# Mutating a minibinder against a winged helix-turn-helix protein

The target is a winged helix-turn-helix domain-containing protein from Colwelliaceae.

Target sequence: MSLQRHKGKQQVTVMGSLSICKGSRQVKVDKQEVNLTSLEFNLLTLLMKHSPELLPRASIIKQLFHGAEHKQQVINIHISNLRKKLQHYSSGLSIQAMRGQGYYLVVEKSPL

Starting binder: DRLRELWRRKDRVADRLLADGDEEAYVSFQYAMASDEGLERFVPDAPDPEEEYAQVRALMRTPEFQRYAREMMRELAQ

All structures and binding effects described here are predicted by computation, and none has been measured.

## Isoleucine in place of Gln30

The mutant with isoleucine in place of the binder's Gln30 binds better than the starting design: agree or disagree? Disagree; the predictions are about equal. The starting design has no reliable placement on the target. Isoleucine, in helix 2, rests against the target's Ile77 and His78, but that apparently adds little. The starting design remains the current lead.

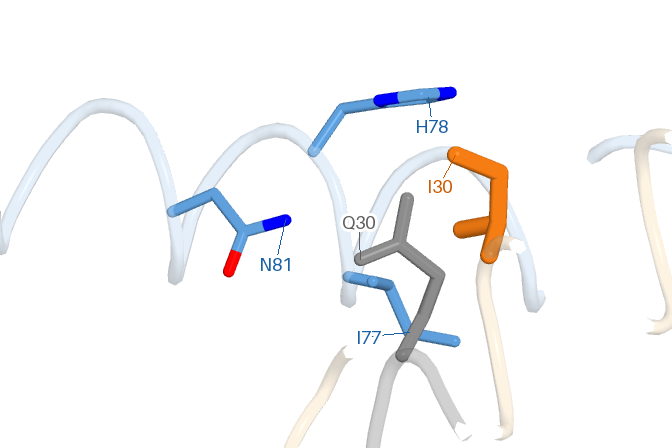
Isoleucine in place of Gln30 near the target's Ile77, His78 and Asn81, with the old side chain gray, the new one orange and target residues blue. Here and below, any dashes link polar atoms that lie close in one sampled model; only those that persist from model to model count as bonds in the text.

## Glutamate in place of Arg4

Is glutamate in place of the binder's Arg4 affinity-enhancing, affinity-reducing or neutral? It is predicted to be strongly enhancing. The binder now settles on the target, with Glu4 in helix 1 hydrogen-bonding to the target's Tyr89. A carboxylate is a good acceptor for a tyrosine hydroxyl, which may help anchor the helix. This mutant becomes the current lead.

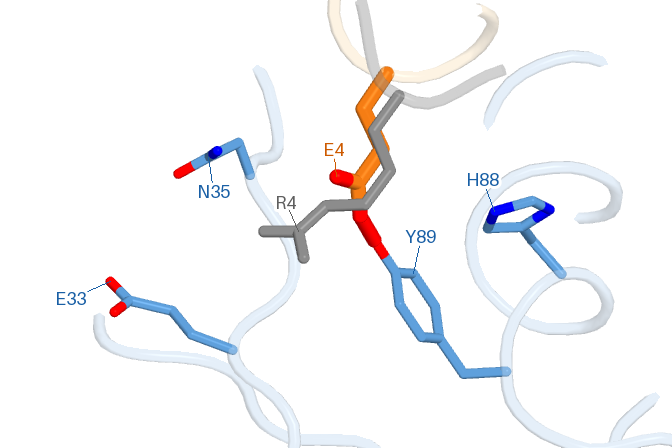
Glutamate in place of Arg4, with the target's Glu33, Asn35, His88 and Tyr89.

## Glutamate in place of Lys10

Does glutamate in place of the binder's Lys10 improve recognition of the target? No, predicted recognition worsens sharply. Lysine, in helix 1, only grazes the target's Asn81, yet with glutamate the binder has no dependable pose. Another negative charge beside the binder's Asp11 and near the target's Glu40 may be repelled. Lys10 stays.

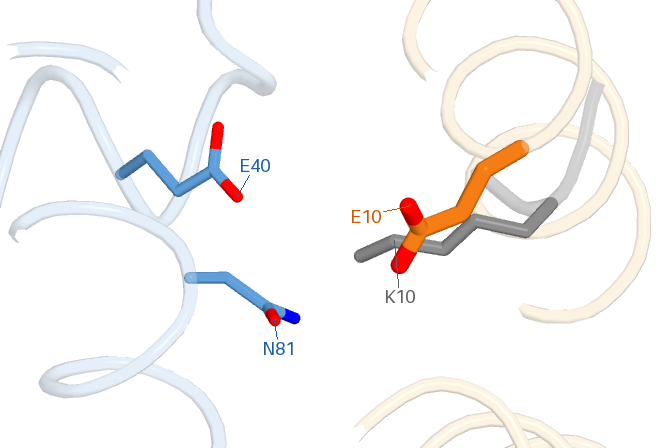
Glutamate in place of Lys10, with the target's Glu40 and Asn81.

## Isoleucine in place of Gln30, with Glu4 present

Which way does binding move with isoleucine in place of Gln30, now that the binder carries Glu4? The prediction shows no real shift. Glutamine lies against the target's Val74, and isoleucine extends that contact to Ile77 and His78. The extra nonpolar contact brings no evident benefit, so Gln30 stays.

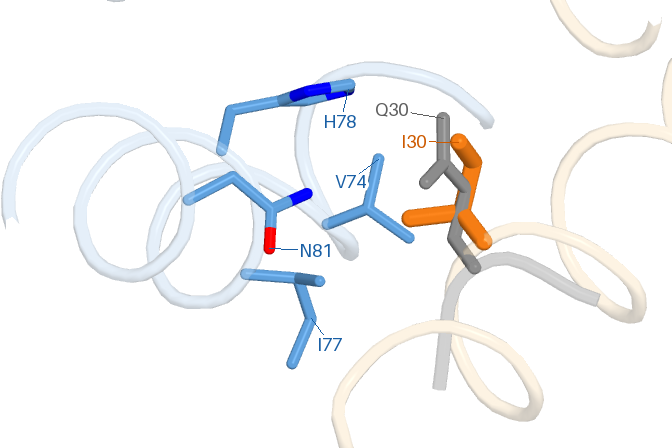
Isoleucine in place of Gln30, with the target's Val74, Ile77, His78 and Asn81.

## Lysine in place of Asp11

Would you call lysine in place of the binder's Asp11 a gain or a loss? Seemingly a large loss, as modelled. Aspartate, in helix 1, touches the target's Thr37 and forms a salt bridge with Lys85, despite lying near the like-charged Glu40. With lysine, no reliable pose remains. Turning attraction to Lys85 into repulsion probably outweighs any relief near Glu40. Asp11 stays.

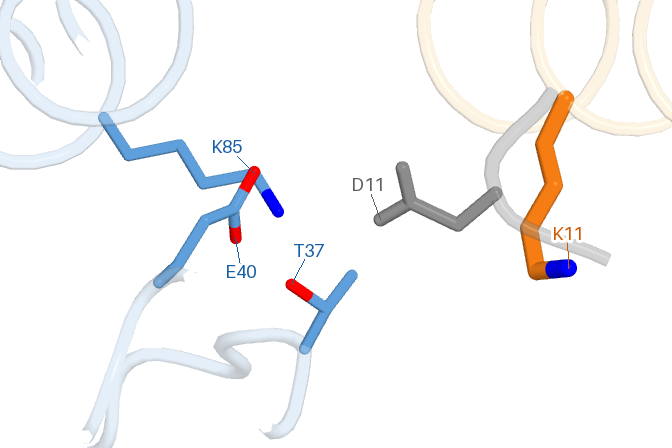
Lysine in place of Asp11, with the target's Thr37, Glu40 and Lys85.

## Isoleucine in place of Glu23, arginine in place of Ala34

A binder with isoleucine in place of Glu23 and arginine in place of Ala34 beats the current lead: agree or disagree? Disagree; it is predicted to bind worse. Both sit in helix 2. Position 23 loses its hydrogen bond and packing with the target's His70, while position 34 keeps a backbone hydrogen bond to Lys84 but leaves Ile77. Other contacts with the target's His70 and Lys71 also disappear. Either mutation could be responsible, and neither is kept.

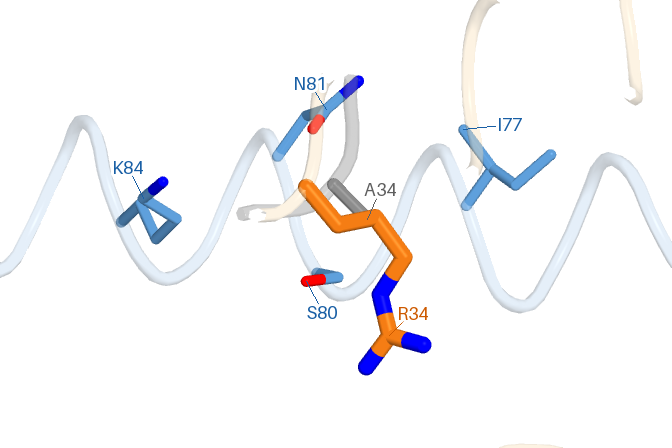
Arginine in place of Ala34, with the target's Ile77, Ser80, Asn81 and Lys84.

## Leucine in place of Ala34

Does leucine in place of the binder's Ala34 enhance affinity, reduce it or leave it unchanged? It reduces predicted affinity. Leucine keeps the backbone bond to the target's Lys84 but meets Ser80 instead of Ile77, and more distant contacts with His70 and Lys71 again go. Since arginine accompanied a similar pattern, bulk here may displace helix 2. Ala34 stays.

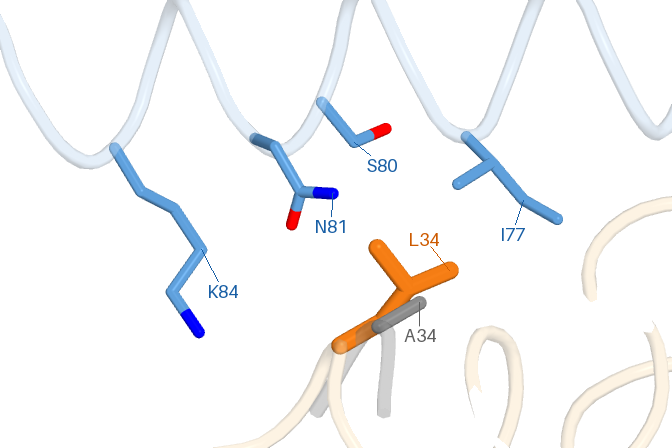
Leucine in place of Ala34, with the target's Ile77, Ser80, Asn81 and Lys84.

## Arginine in place of Lys10 and of Glu75

Does the binder recognize the target better with arginine in place of both Lys10 and Glu75? Yes, predicted recognition improves. Position 10 goes from brushing the target's Asn81 to lying near the like-charged Lys85, while position 75, in helix 5, has no lasting target contact either way. These contacts do not explain the gain, and neither mutation can be credited alone. Both enter the current lead.

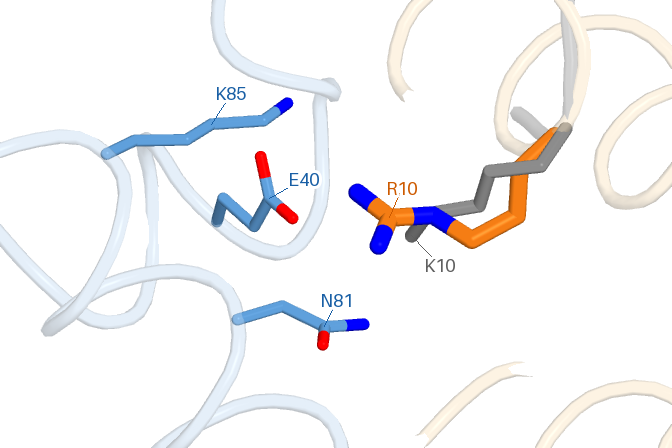
Arginine in place of Lys10, with the target's Glu40, Asn81 and Lys85.

## Serine in place of Glu4

In which direction does serine in place of the binder's Glu4 move binding? Downward: modelled binding deteriorates. Serine still hydrogen-bonds to the target's Tyr89 but lacks glutamate's packing against His88. The hydrogen bond alone seems insufficient, and glutamate's reach or charge probably matters too. Glu4 stays.

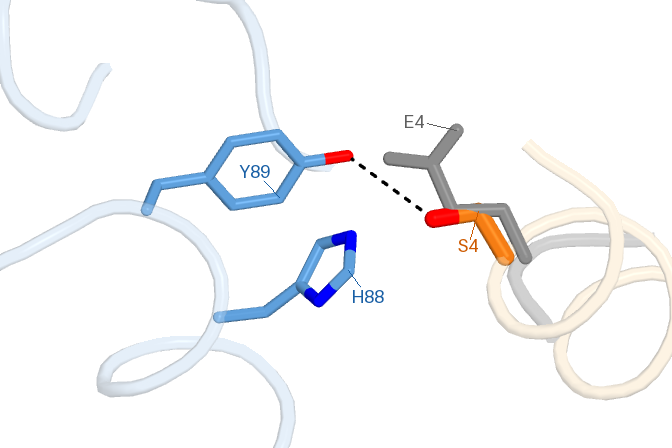
Serine in place of Glu4, with the target's His88 and Tyr89.

## Glutamate in place of Leu18

Is glutamate in place of the binder's Leu18 a gain or a loss, in your view? A gain, going by the prediction. Leucine, in helix 1, lies against the target's Lys71. Glutamate preserves that packing and adds a salt bridge, the likely source of the improvement. This mutant becomes the current lead.

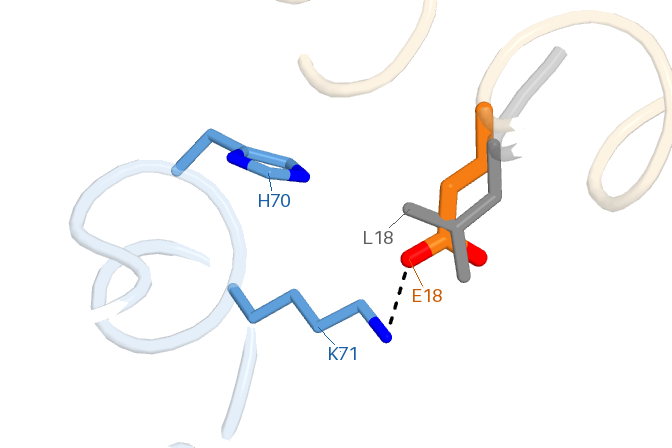
Glutamate in place of Leu18, with the target's His70 and Lys71.

## Phenylalanine in place of Glu18, isoleucine in place of Glu23

Putting phenylalanine in place of Glu18 and isoleucine in place of Glu23 makes a better binder: agree or disagree? Disagree; predicted binding is far worse. Phenylalanine loses both the packing and the salt bridge with the target's Lys71. Isoleucine still touches the target's His70, but the binder's Tyr26 and Val27 no longer do. The broken salt bridge plausibly contributes, though the two effects cannot be separated. Neither mutation is kept.

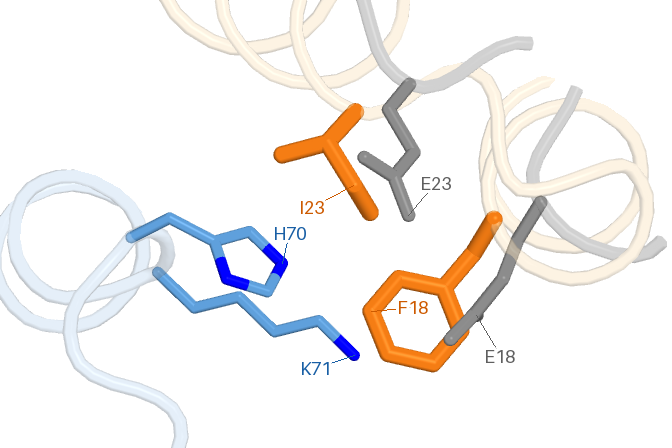
Phenylalanine in place of Glu18 and isoleucine in place of Glu23, with the target's His70 and Lys71.

## Lysine in place of Glu23

How would you classify lysine in place of the binder's Glu23: enhancing, reducing or neutral? Its predicted effect on affinity is about neutral. Both side chains rest against the target's His70, suggesting that this contact depends little on the sign of the charge. Glu23 stays.

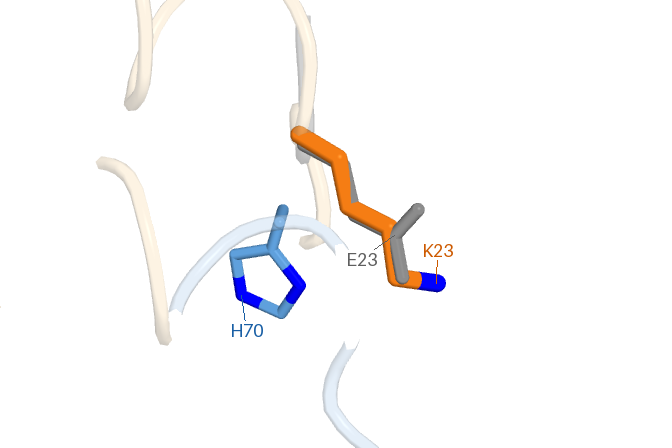
Lysine in place of Glu23, with the target's His70.

## Lysine in place of Glu23, isoleucine in place of Gln30

Does recognition improve when the binder has both lysine in place of Glu23 and isoleucine in place of Gln30? No, it is predicted to worsen greatly. The original residues touch the target's His70 and Val74 respectively, whereas the mutant has no trustworthy pose. Each mutation was about neutral alone, although isoleucine was tried in earlier designs. The contacts offer no explanation, and the current lead stands.

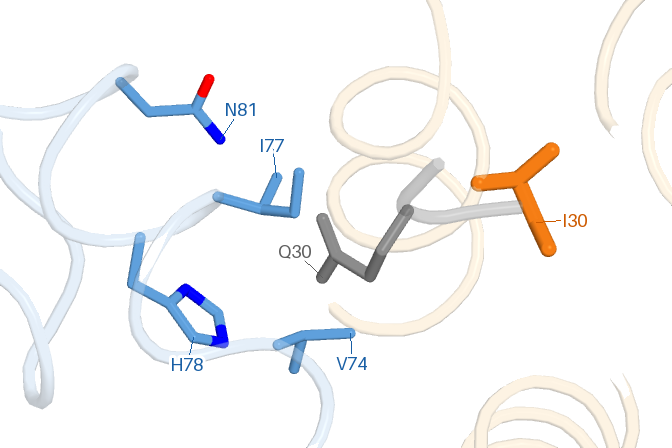
Isoleucine in place of Gln30, overlaid on the current lead's pose, with the target's Val74, Ile77, His78 and Asn81.

## Arginine in place of Gln55

Does arginine in place of the binder's Gln55 send binding up or down? Neither, according to the prediction. This helix 4 position makes no lasting contact with the target as either residue, which probably explains the indifference. Gln55 stays.

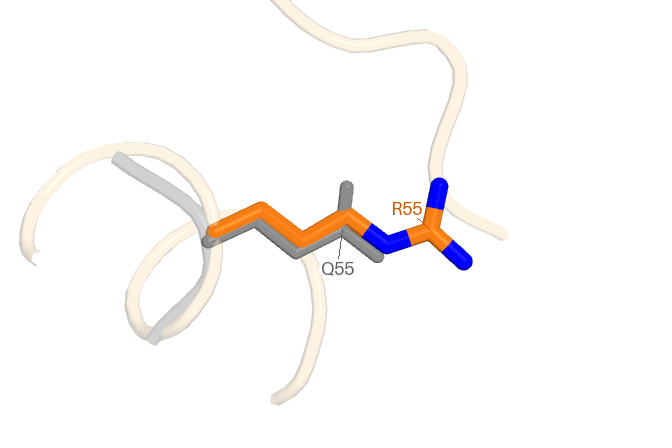
Arginine in place of Gln55, with no target residue close enough to show.

## Asparagine in place of Tyr26

Would you judge asparagine in place of the binder's Tyr26 a gain or a loss? A heavy predicted loss. Tyrosine, in helix 2, lies against the target's His70 and hydrogen-bonds to His78. Asparagine does neither, presumably because it is too short, and helix 1 also loses packing against the target's Asn81, Lys84 and His88. Tyr26 stays.

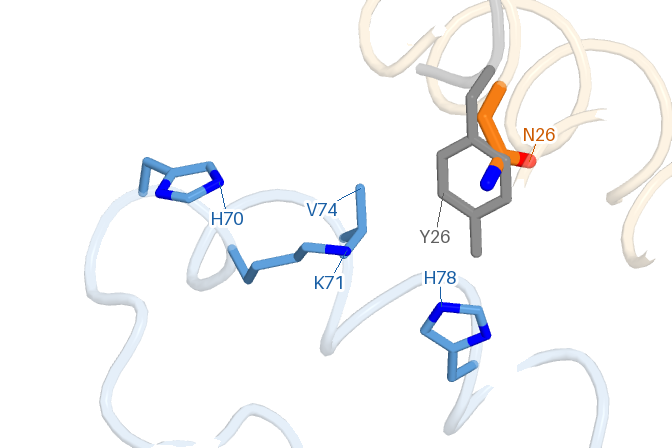
Asparagine in place of Tyr26, with the target's His70, Lys71, Val74 and His78.

## Histidine in place of Tyr26

The mutant with histidine in place of the binder's Tyr26 outperforms the current lead: agree or disagree? Disagree; it is expected to bind far worse. Histidine holds neither of tyrosine's contacts, and the binder's Glu18 loses its salt bridge to the target's Lys71. An aromatic ring alone seems inadequate without tyrosine's length and hydroxyl. Tyr26 stays.

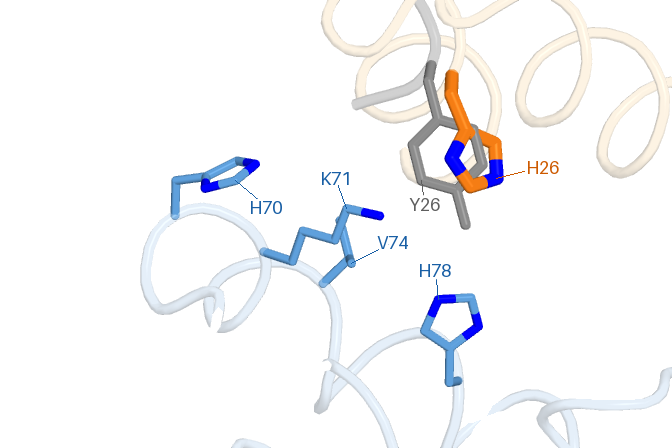
Histidine in place of Tyr26, with the target's His70, Lys71, Val74 and His78.

## What this target wants from a binder

The best design carries glutamate in place of Arg4 and Leu18, and arginine in place of Lys10 and Glu75. It has a confidently modelled interface and is predicted to bind far better than the starting design.

Final binder: DRLEELWRRRDRVADRLEADGDEEAYVSFQYAMASDEGLERFVPDAPDPEEEYAQVRALMRTPEFQRYAREMMRRLAQ

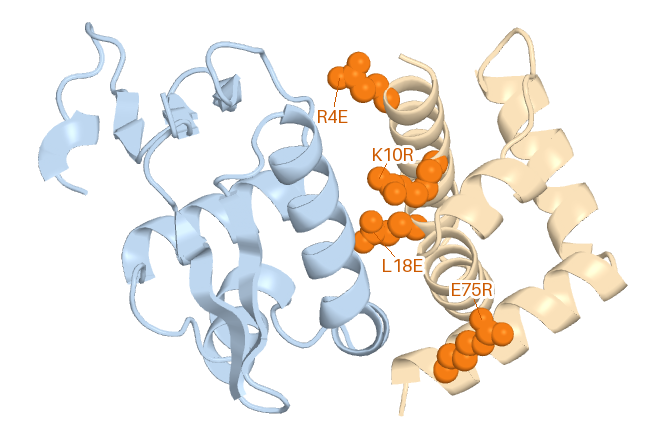
The final complex, with the target pale blue, the binder pale orange and the mutated side chains as orange spheres.

Along the binder's helix 1, the predictions favor acidic side chains with specific target partners: Glu4 with His88 and Tyr89, Asp11 with Lys85, and Glu18 with Lys71. Position 10 fares better with a basic residue, and the final Arg10 hydrogen-bonds to the target's Asn81.

In helix 2, they favor Tyr26 spanning the target's His70 and His78, and a small Ala34 against Ile77. The model also places the binder's Trp7 against the target's Lys84, Lys85 and His88, Val27 and Tyr31 against Val74, and Asp36 in a salt bridge with Lys84, though these positions were never varied.

The predictions argue against reversing the charge at binder positions 10 or 11, shortening Glu4 or Tyr26, and enlarging Ala34. Extra nonpolar contact at position 30 brings no computed gain, and mutations that look harmless separately, as at 23 and 30, may be costly together.